Substitutions in a nanobody against a Tnp1/En/Spm transposase

The target is a Tnp1/En/Spm transposase from Mesangiospermae, possibly a single domain: MGREVTISKLAFLQSRDKHVLQLEEQHTDMRSRIKHLESLVHKLIGHHESVNKNSKKKCNLLDFSGSGKIVAEGHWSSSDPVELVHFVPLGLNATRVWVDIPRVPNASLWMPTSELHCIEDAIGTTIAWPSDKVVML

The starting nanobody, numbered sequentially along its chain: QVQLVESGGGLVRPGGSLRLSCAASGSLSGLRFMGWYRQAPGKQRELVARIFSSGRTLYADSVKGRFTISRDNAKNAVYLQMNSLKPEDTAVYYCNALILRGRFVLYWGQGTQVTVSS

Modelled complex:
């Protein structure tokens, strides 16, 4: 003899399914609201960068080993941990910077890739650098 | 002083090919590399390809296997062969060169338009 489904048990299962659907709708709405806010933040960041076109946020990159030596001149791009640098999230305590002019072309990168190993390789691209080794000018 | 002049841009259909040329005038003594950047409307300028004085090359991941950079030392020219072009490759393409003479100096060309559209 199989299990019987009482009227009370059927009502419970139907209520559970409605609750799950409500949660899924709330999740979809929250996701859409998050995407909308991310778009607005991106637009605000883009507007700020446009207003500052005439004064790039120039910086010096210090050797990450702690020598105090300037290995490159560049400009600030982002401190947002979720931004990608060569397909890897930037993360906390890191700054995305453009490498403009080498000072020590063969200095090692903090986060090398299979193709980018030293400062000279990264000229004209962005890299991740330790935030405490980026000196704003 | 160094001047860079790009040529070879134009309109091409998806799947097509173009070859960009960059002629350098002046002395390239102290040359570290030459390369290509591109900038699409509303986007940041990005590296496409680079060739070092040693002959080593770098490519953006988005163009690997489709684009080839080469250099003719006798002509002081750098070339970008672009195959299997996509609408996403639409941009102004800029030639550049890094030269060390006392200081590092990065020279830029004027740019050439590449449009990939049906």
């Amino acid at each position: 003899m199989g299990r019987e489904v009482t009227i009370s048990k059927l009502a419970f299962l139907q209520s559970r399914d409605k609750h799950v659907l409500q949660l899924e709708e709330q999740h979809t709405d929250m996701r859409s609201r998050i995407k909308h806010l991310e778009s607005l933040v991106h637009k605000l960041i883009g507007h700020h960068e446009s207003v500052n076109k005439n004064s790039k946020k120039k910086c010096n990159l210090l050797d990450f080993s702690g020598s105090g030596k300037i290995v490159a001149e560049g400009h600030w791009s982002s401190s947002d941990p979720v931004e990608l640098v060569h397909f890897v999230p930037l993360g906390l305590n890191a700054t995305r910077v453009w490498v403009d002019i080498p000072r020590v072309p063969n200095a090692s990168l903090w986060m090398p890739t299979s193709e980018l190993h030293c400062i000279e390789d990264a000229i004209g691209t962005t890299i991740a650098w330790p935030s405490d080794k980026v000196v704003m000018l | 002083q160094v001047q860079l002049v790009e040529s070879g841009g134009g309109l091409v259909r998806p799947g097509g090919s173009l070859r960009l040329s960059c002629a350098a005038s002046g002395s390239l003594s102290g040359l570290r590399f030459m390369g290509w950047y591109r900038q699409a409307p509303g986007k940041q300028r990005e590296l496409v390809a680079r060739i070092f004085s040693s002959g080593r090359t770098l490519y953006a991941d988005s163009v690997k296997g489709r684009f080839t950079i080469s250099r003719d030392n006798a002509k002081n020219a750098v070339y970008l062969q672009m195959n299997s072009l996509k609408p996403e490759d639409t941009a102004v393409y800029y030639c550049n060169a890094l030269i060390l003479r006392g200081r590092f100096v990065l020279y830029w060309g004027q740019g050439t338009q590449v449009t990939v559209s049906s």

All structures and outcomes here are computed rather than measured, and real binding may differ.

1. After changing arginine 32 to valine, phenylalanine 33 to methionine and leucine 58 to histidine, the binder likely binds more loosely. In its CDR1 loop, Arg32 originally forms a salt bridge with target Glu120, and Phe33 rests against Glu120 and Ile123. Its CDR2 residue Leu58 meets target Leu116 and Asp121. Valine cannot replace the charge pair, but the mutant has no reliable pose, and any of the three could be responsible.

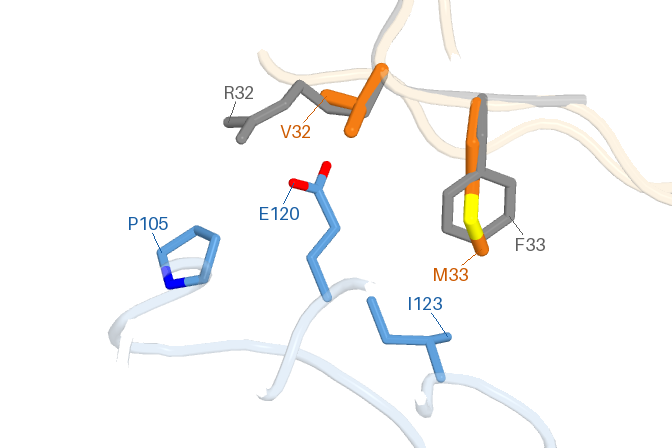
Arginine 32 to valine and phenylalanine 33 to methionine, overlaid on the earlier pose near target Glu120 and Ile123, with old side chains gray, new ones orange and target residues blue. In every panel, a dashed line is a polar contact in that particular model; a bond that most other predictions lack is treated as absent in the text.

2. Carrying phenylalanine 104 to valine, the modelled complex appears less stable than the working design, still the starting sequence. Phe104, in CDR3, lies against target Pro102 and Pro105. Aromatic rings stack well on prolines, and valine is probably too short to compensate, though its placement is uncertain.

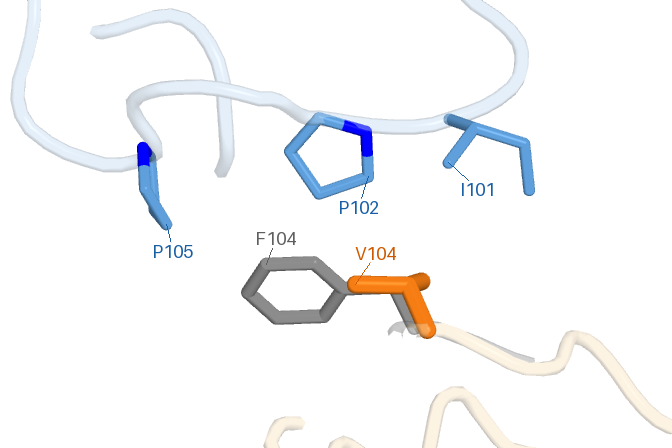
Phenylalanine 104 to valine, overlaid on the earlier pose near target Pro102 and Pro105.

3. Within the binder, changing phenylalanine 33 to tyrosine and leucine 106 to tyrosine decreases predicted affinity. Phe33 sits against target Glu120 and Ile123, while CDR3's Leu106 only grazes target Asp100 and Ile101. Larger, more polar side chains may fit poorly here, but no dependable pose confirms this.

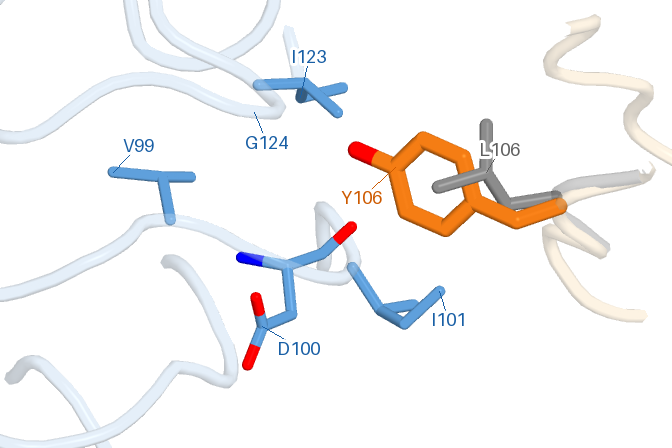
Leucine 106 to tyrosine, overlaid on the earlier pose near target Asp100 and Ile101.

4. Here is the prediction for arginine 32 to asparagine, phenylalanine 33 to valine and phenylalanine 104 to isoleucine: binding is down. The mutant cannot be placed reliably. It gives up the charge facing target Glu120 and the rings facing target Ile123, Pro102 and Pro105, and each loss could contribute.

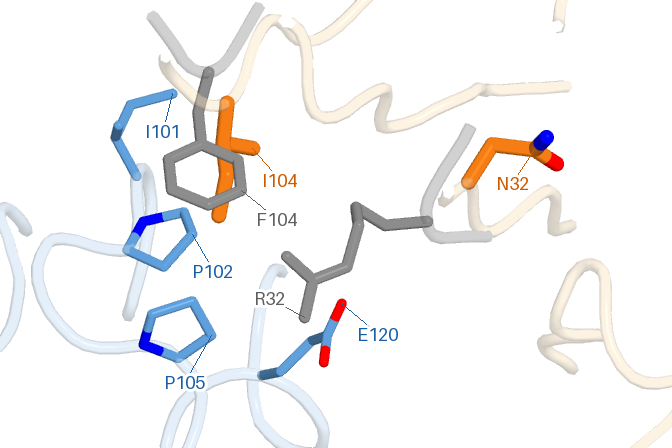
Phenylalanine 104 to isoleucine and arginine 32 to asparagine, overlaid on the earlier pose near target Pro102, Pro105 and Glu120.

5. The arginine 32 to tryptophan mutant, built from the working design, is predicted to be the weaker binder. Although its pose is unresolved, it isolates position 32. A large neutral ring apparently cannot replace a flexible, positive partner for target Glu120.

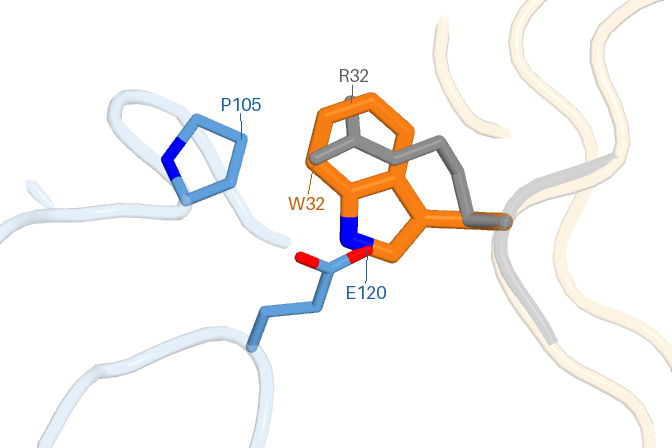
Arginine 32 to tryptophan, overlaid on the earlier pose near target Pro105 and Glu120.

6. Arginine 32 to tryptophan with leucine 106 to phenylalanine: predicted binding deteriorates versus the working design. A ring at binder position 106, where leucine skims target Asp100 and Ile101, does not appear to offset the missing salt bridge to target Glu120. No trustworthy pose emerges, and the starting sequence stays.

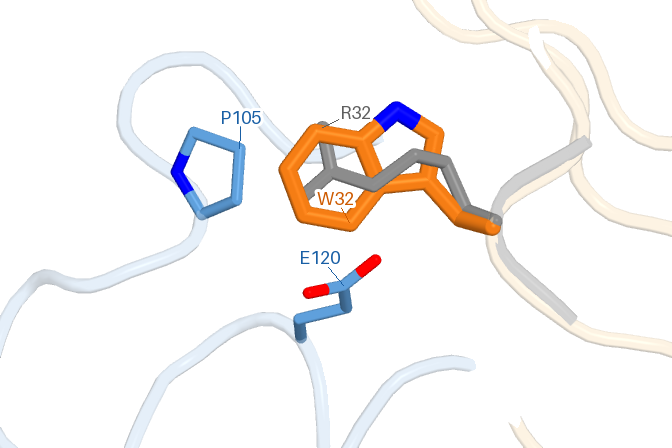
Arginine 32 to tryptophan in this mutant, overlaid on the earlier pose near target Pro105 and Glu120.

7. After changing leucine 28 to isoleucine, threonine 57 to leucine and phenylalanine 104 to tyrosine, the binder likely binds far tighter, and this becomes the working design. Tyr104 keeps the contacts with target Pro102 and Pro105, reaches Glu120 and Ile123, and hydrogen-bonds to Glu120. Binder position 28, in CDR1, still has no lasting contact, and Leu57, in CDR2, now brushes target Glu115. The pose shifts: binder Arg56 gains a hydrogen bond to the backbone of target Glu115 and packing against Glu115 and His117. Meanwhile binder Phe33 loses its close packing, and binder Tyr37 its hydrogen bond to the backbone of target Ile123. Tyrosine's hydroxyl is a plausible cause of the gain, but the three substitutions arrive together.

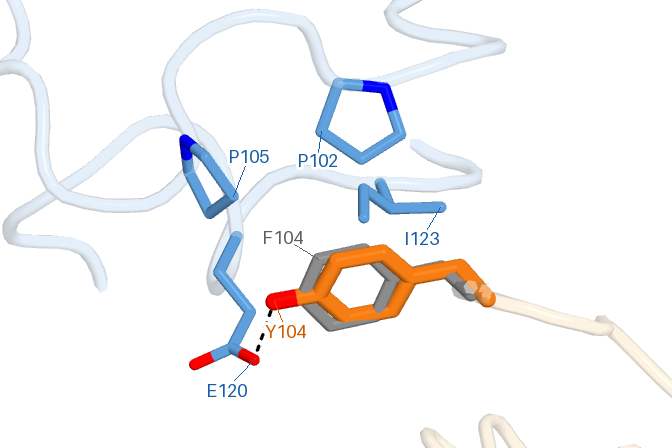
Phenylalanine 104 to tyrosine near target Pro102, Pro105, Glu120 and Ile123, with the old binder overlaid on the new pose.

8. Carrying phenylalanine 52 to leucine, tyrosine 104 to phenylalanine and leucine 106 to tryptophan, the modelled complex appears far less stable than the working design. The binder loses a CDR2 ring against target Asp121 and the hydroxyl facing target Glu120, while adding bulk near target Gly124. Without a credible pose, the cause stays open.

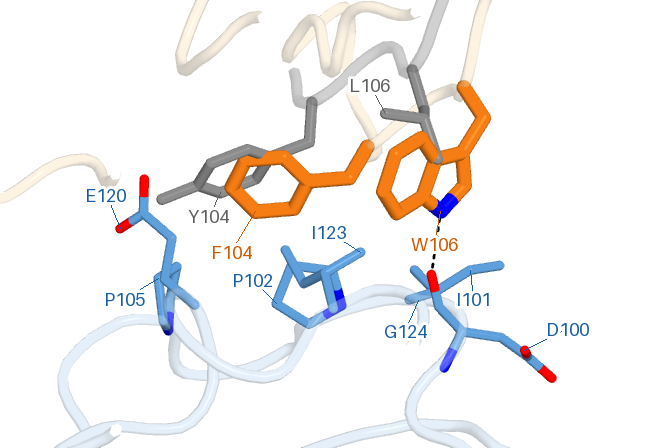
Tyrosine 104 to phenylalanine and leucine 106 to tryptophan, near target Pro102, Glu120 and Gly124.

9. Within the binder, changing leucine 57 to threonine, leucine 100 to valine and valine 105 to threonine decreases expected affinity. Position 57 still brushes target Glu115. In CDR3, position 100 loses a faint contact with target Glu120, and position 105 remains unengaged. These small differences do not explain the decline.

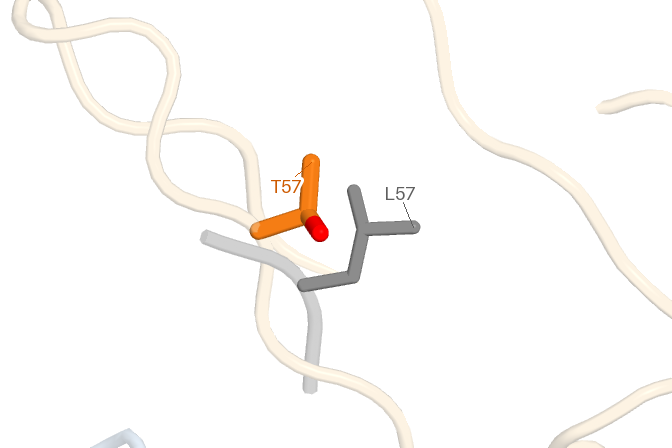
Leucine 57 to threonine, with no target residue close enough to draw.

10. Here is the prediction for phenylalanine 33 to tyrosine, tyrosine 59 to histidine and tyrosine 104 to tryptophan: binding is sharply down. Binder Phe33 is now marginal to the interface, and CDR2's Tyr59 only grazes target Phe87. Tyr104 has the most to lose, and bulkier tryptophan may not fit between the target's prolines and Glu120, though there is no reliable pose to check.

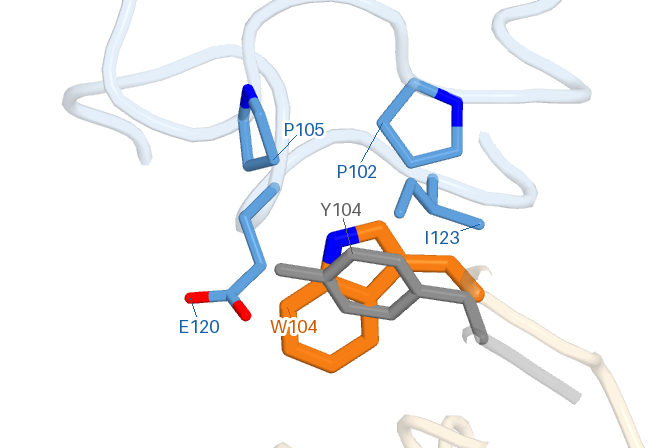
Tyrosine 104 to tryptophan, overlaid on the earlier pose near target Pro102, Pro105 and Glu120.

11. The mutant with glycine 30 to serine, leucine 57 to threonine and isoleucine 99 to valine is predicted to be weaker than the working design. Positions 30 in CDR1 and 99 in CDR3 make no persistent contact, and position 57 loses its light touch on target Glu115. Yet the pose shifts: binder Arg56 releases Glu115, and binder Tyr37 moves its hydrogen bond from the backbone of target Gly124 back to Ile123. Peripheral residues may therefore influence how the binder sits.

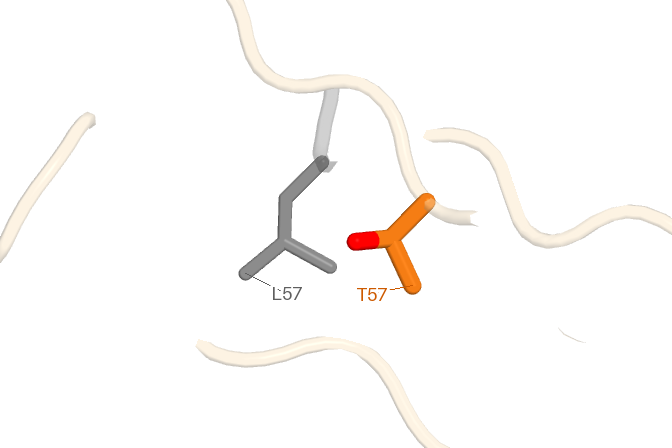
Leucine 57 to threonine in this mutant, with no target residue within drawing range.

12. Leucine 106 to methionine: predicted binding improves over the working design, and the substitution is kept. Where leucine grazes target Gly124, methionine lightly touches Ile123. Elsewhere, binder Leu58 gains packing against target His86 and Leu116. A flexible, unbranched side chain may let the surfaces settle together better than leucine or a rigid ring does, although rings appear here only alongside other substitutions.

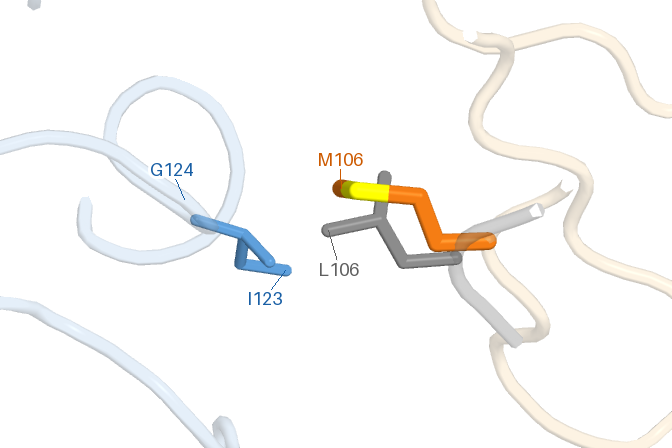
Leucine 106 to methionine, near target Ile123 and Gly124.

13. After changing leucine 57 to threonine, arginine 103 to glycine and tyrosine 104 to phenylalanine, the binder likely binds far more loosely. Phe104 retains the target's prolines but loses Ile123 and Glu120, including the hydrogen bond. Neither Thr57 nor CDR3's Gly103 holds a contact. The pose shifts, restoring some starting contacts, while binder Arg56 leaves target His117 and binder Leu58 leaves target His86. This supports a role for the hydroxyl without isolating it.

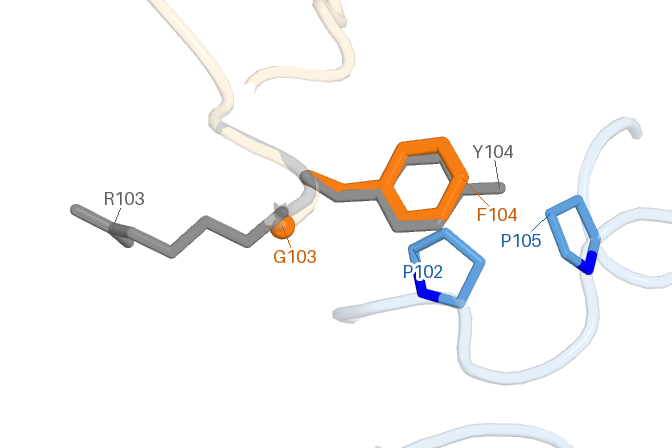
Tyrosine 104 to phenylalanine and arginine 103 to glycine near target Pro102 and Pro105, with the old binder overlaid on the new pose.

14. Carrying serine 54 to aspartate and leucine 100 to arginine, the modelled complex appears more stable than the working design, and both substitutions are kept. Neither position, in CDR2 and CDR3 respectively, holds a steady target contact before or after. Longer-range electrostatics or loop shape might contribute, but the contacts offer no explanation.

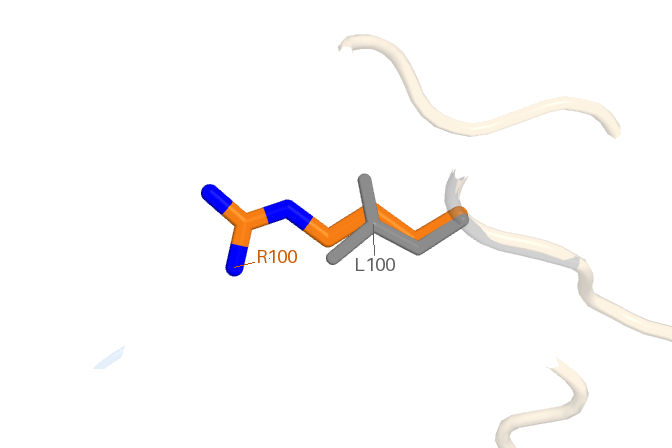
Leucine 100 to arginine, with no target residue near enough to show.

15. Within the binder, changing arginine 32 to alanine, phenylalanine 33 to leucine and leucine 58 to threonine greatly decreases predicted affinity. Alanine cannot form the salt bridge with target Glu120, and threonine offers less nonpolar surface to target His86, Glu115 and Leu116. Binder Phe33 has only glancing contacts to lose. The pose is uncertain, so these remain inferences.

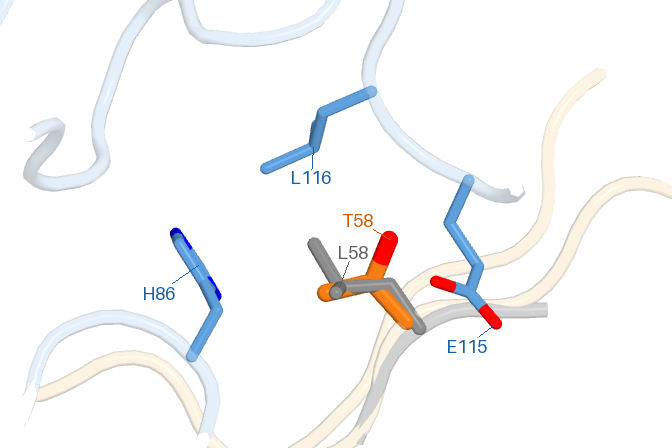
Leucine 58 to threonine, overlaid on the earlier pose near target His86, Glu115 and Leu116.

16. Here is the prediction for leucine 57 to arginine, leucine 98 to tyrosine and tyrosine 104 to glutamine: binding is down. Position 57 still skims target Glu115. In CDR3, Tyr98 keeps leucine's contact with target Ile123 and adds a hydrogen bond to Glu120, which also gains a salt bridge from binder Arg100. However, Gln104 retains only target Pro102, and binder Leu58 loses target His86. New polar bonds apparently do not repay the lost packing.

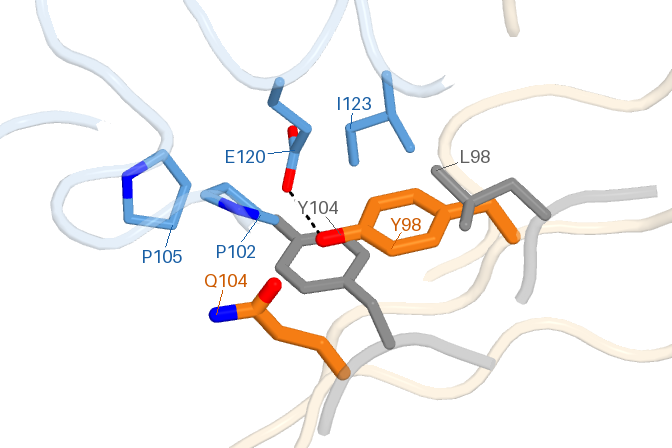
Tyrosine 104 to glutamine and leucine 98 to tyrosine, near target Pro102, Pro105, Glu120 and Ile123.

17. The mutant with arginine 56 to tyrosine and tyrosine 104 to arginine is predicted to be far weaker than the working design. It adopts a different pose. Position 56 abandons target Glu115, His117 and the salt bridge with Asp121, landing on target Asn54, Lys57 and His75. Arg104 hydrogen-bonds to the backbone of target Asp121 and Ile123 but leaves the prolines. Charge and ring seem better suited to their previous positions.

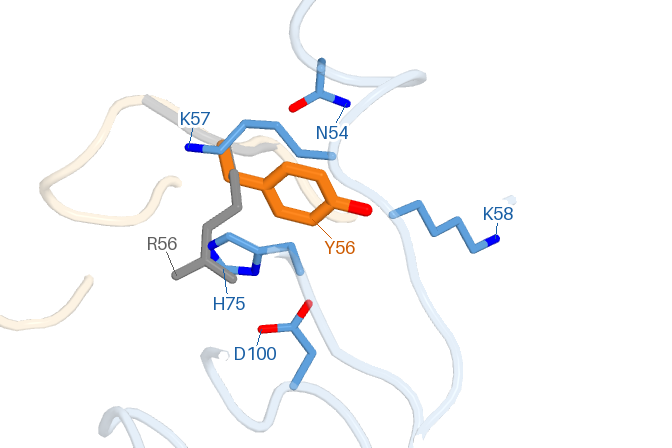
Arginine 56 to tyrosine near target Asn54, Lys57 and His75, with the old binder overlaid on the new pose.

The best design is mutant 14, predicted to bind far better than the start. It carries Ile28, Asp54, Leu57, Arg100, Tyr104 and Met106: QVQLVESGGGLVRPGGSLRLSCAASGSISGLRFMGWYRQAPGKQRELVARIFSDGRLLYADSVKGRFTISRDNAKNAVYLQMNSLKPEDTAVYYCNALIRRGRYVMYWGQGTQVTVSS

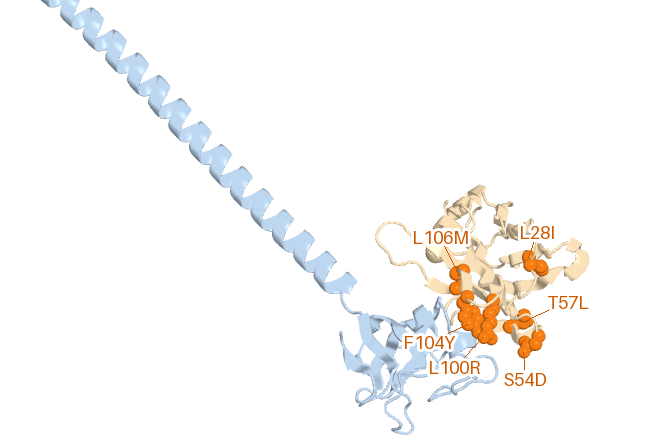
The final complex, with the target pale blue, the binder pale orange and side chains that differ from the start as orange spheres.

The predictions favor a binder that meets the target's acidic helix with positive charge: Arg32 for target Glu120 and Arg56 for target Asp121. At binder position 104 they favor tyrosine, whose ring covers target Pro102, Pro105 and Ile123 while its hydroxyl can bond to Glu120.

Around these, the favored design has nonpolar packing from binder Phe52 against target Asp121, Leu58 against target His86 and Leu116, and Leu98 and flexible Met106 against target Ile123. Binder Tyr37, Arg50 and Arg56 hydrogen-bond to the target's backbone, while framework Asp61 and Lys64 rest against target Phe87. Of these five, only position 56 is varied.

The predictions disfavor neutral replacements for binder Arg32 and exchanges of Tyr104 for phenylalanine, tryptophan, glutamine or arginine. Mutants with a ring at position 106 or a return to Thr57 also fare worse. Most of these warnings come from combined substitutions, so they are less certain for any one position.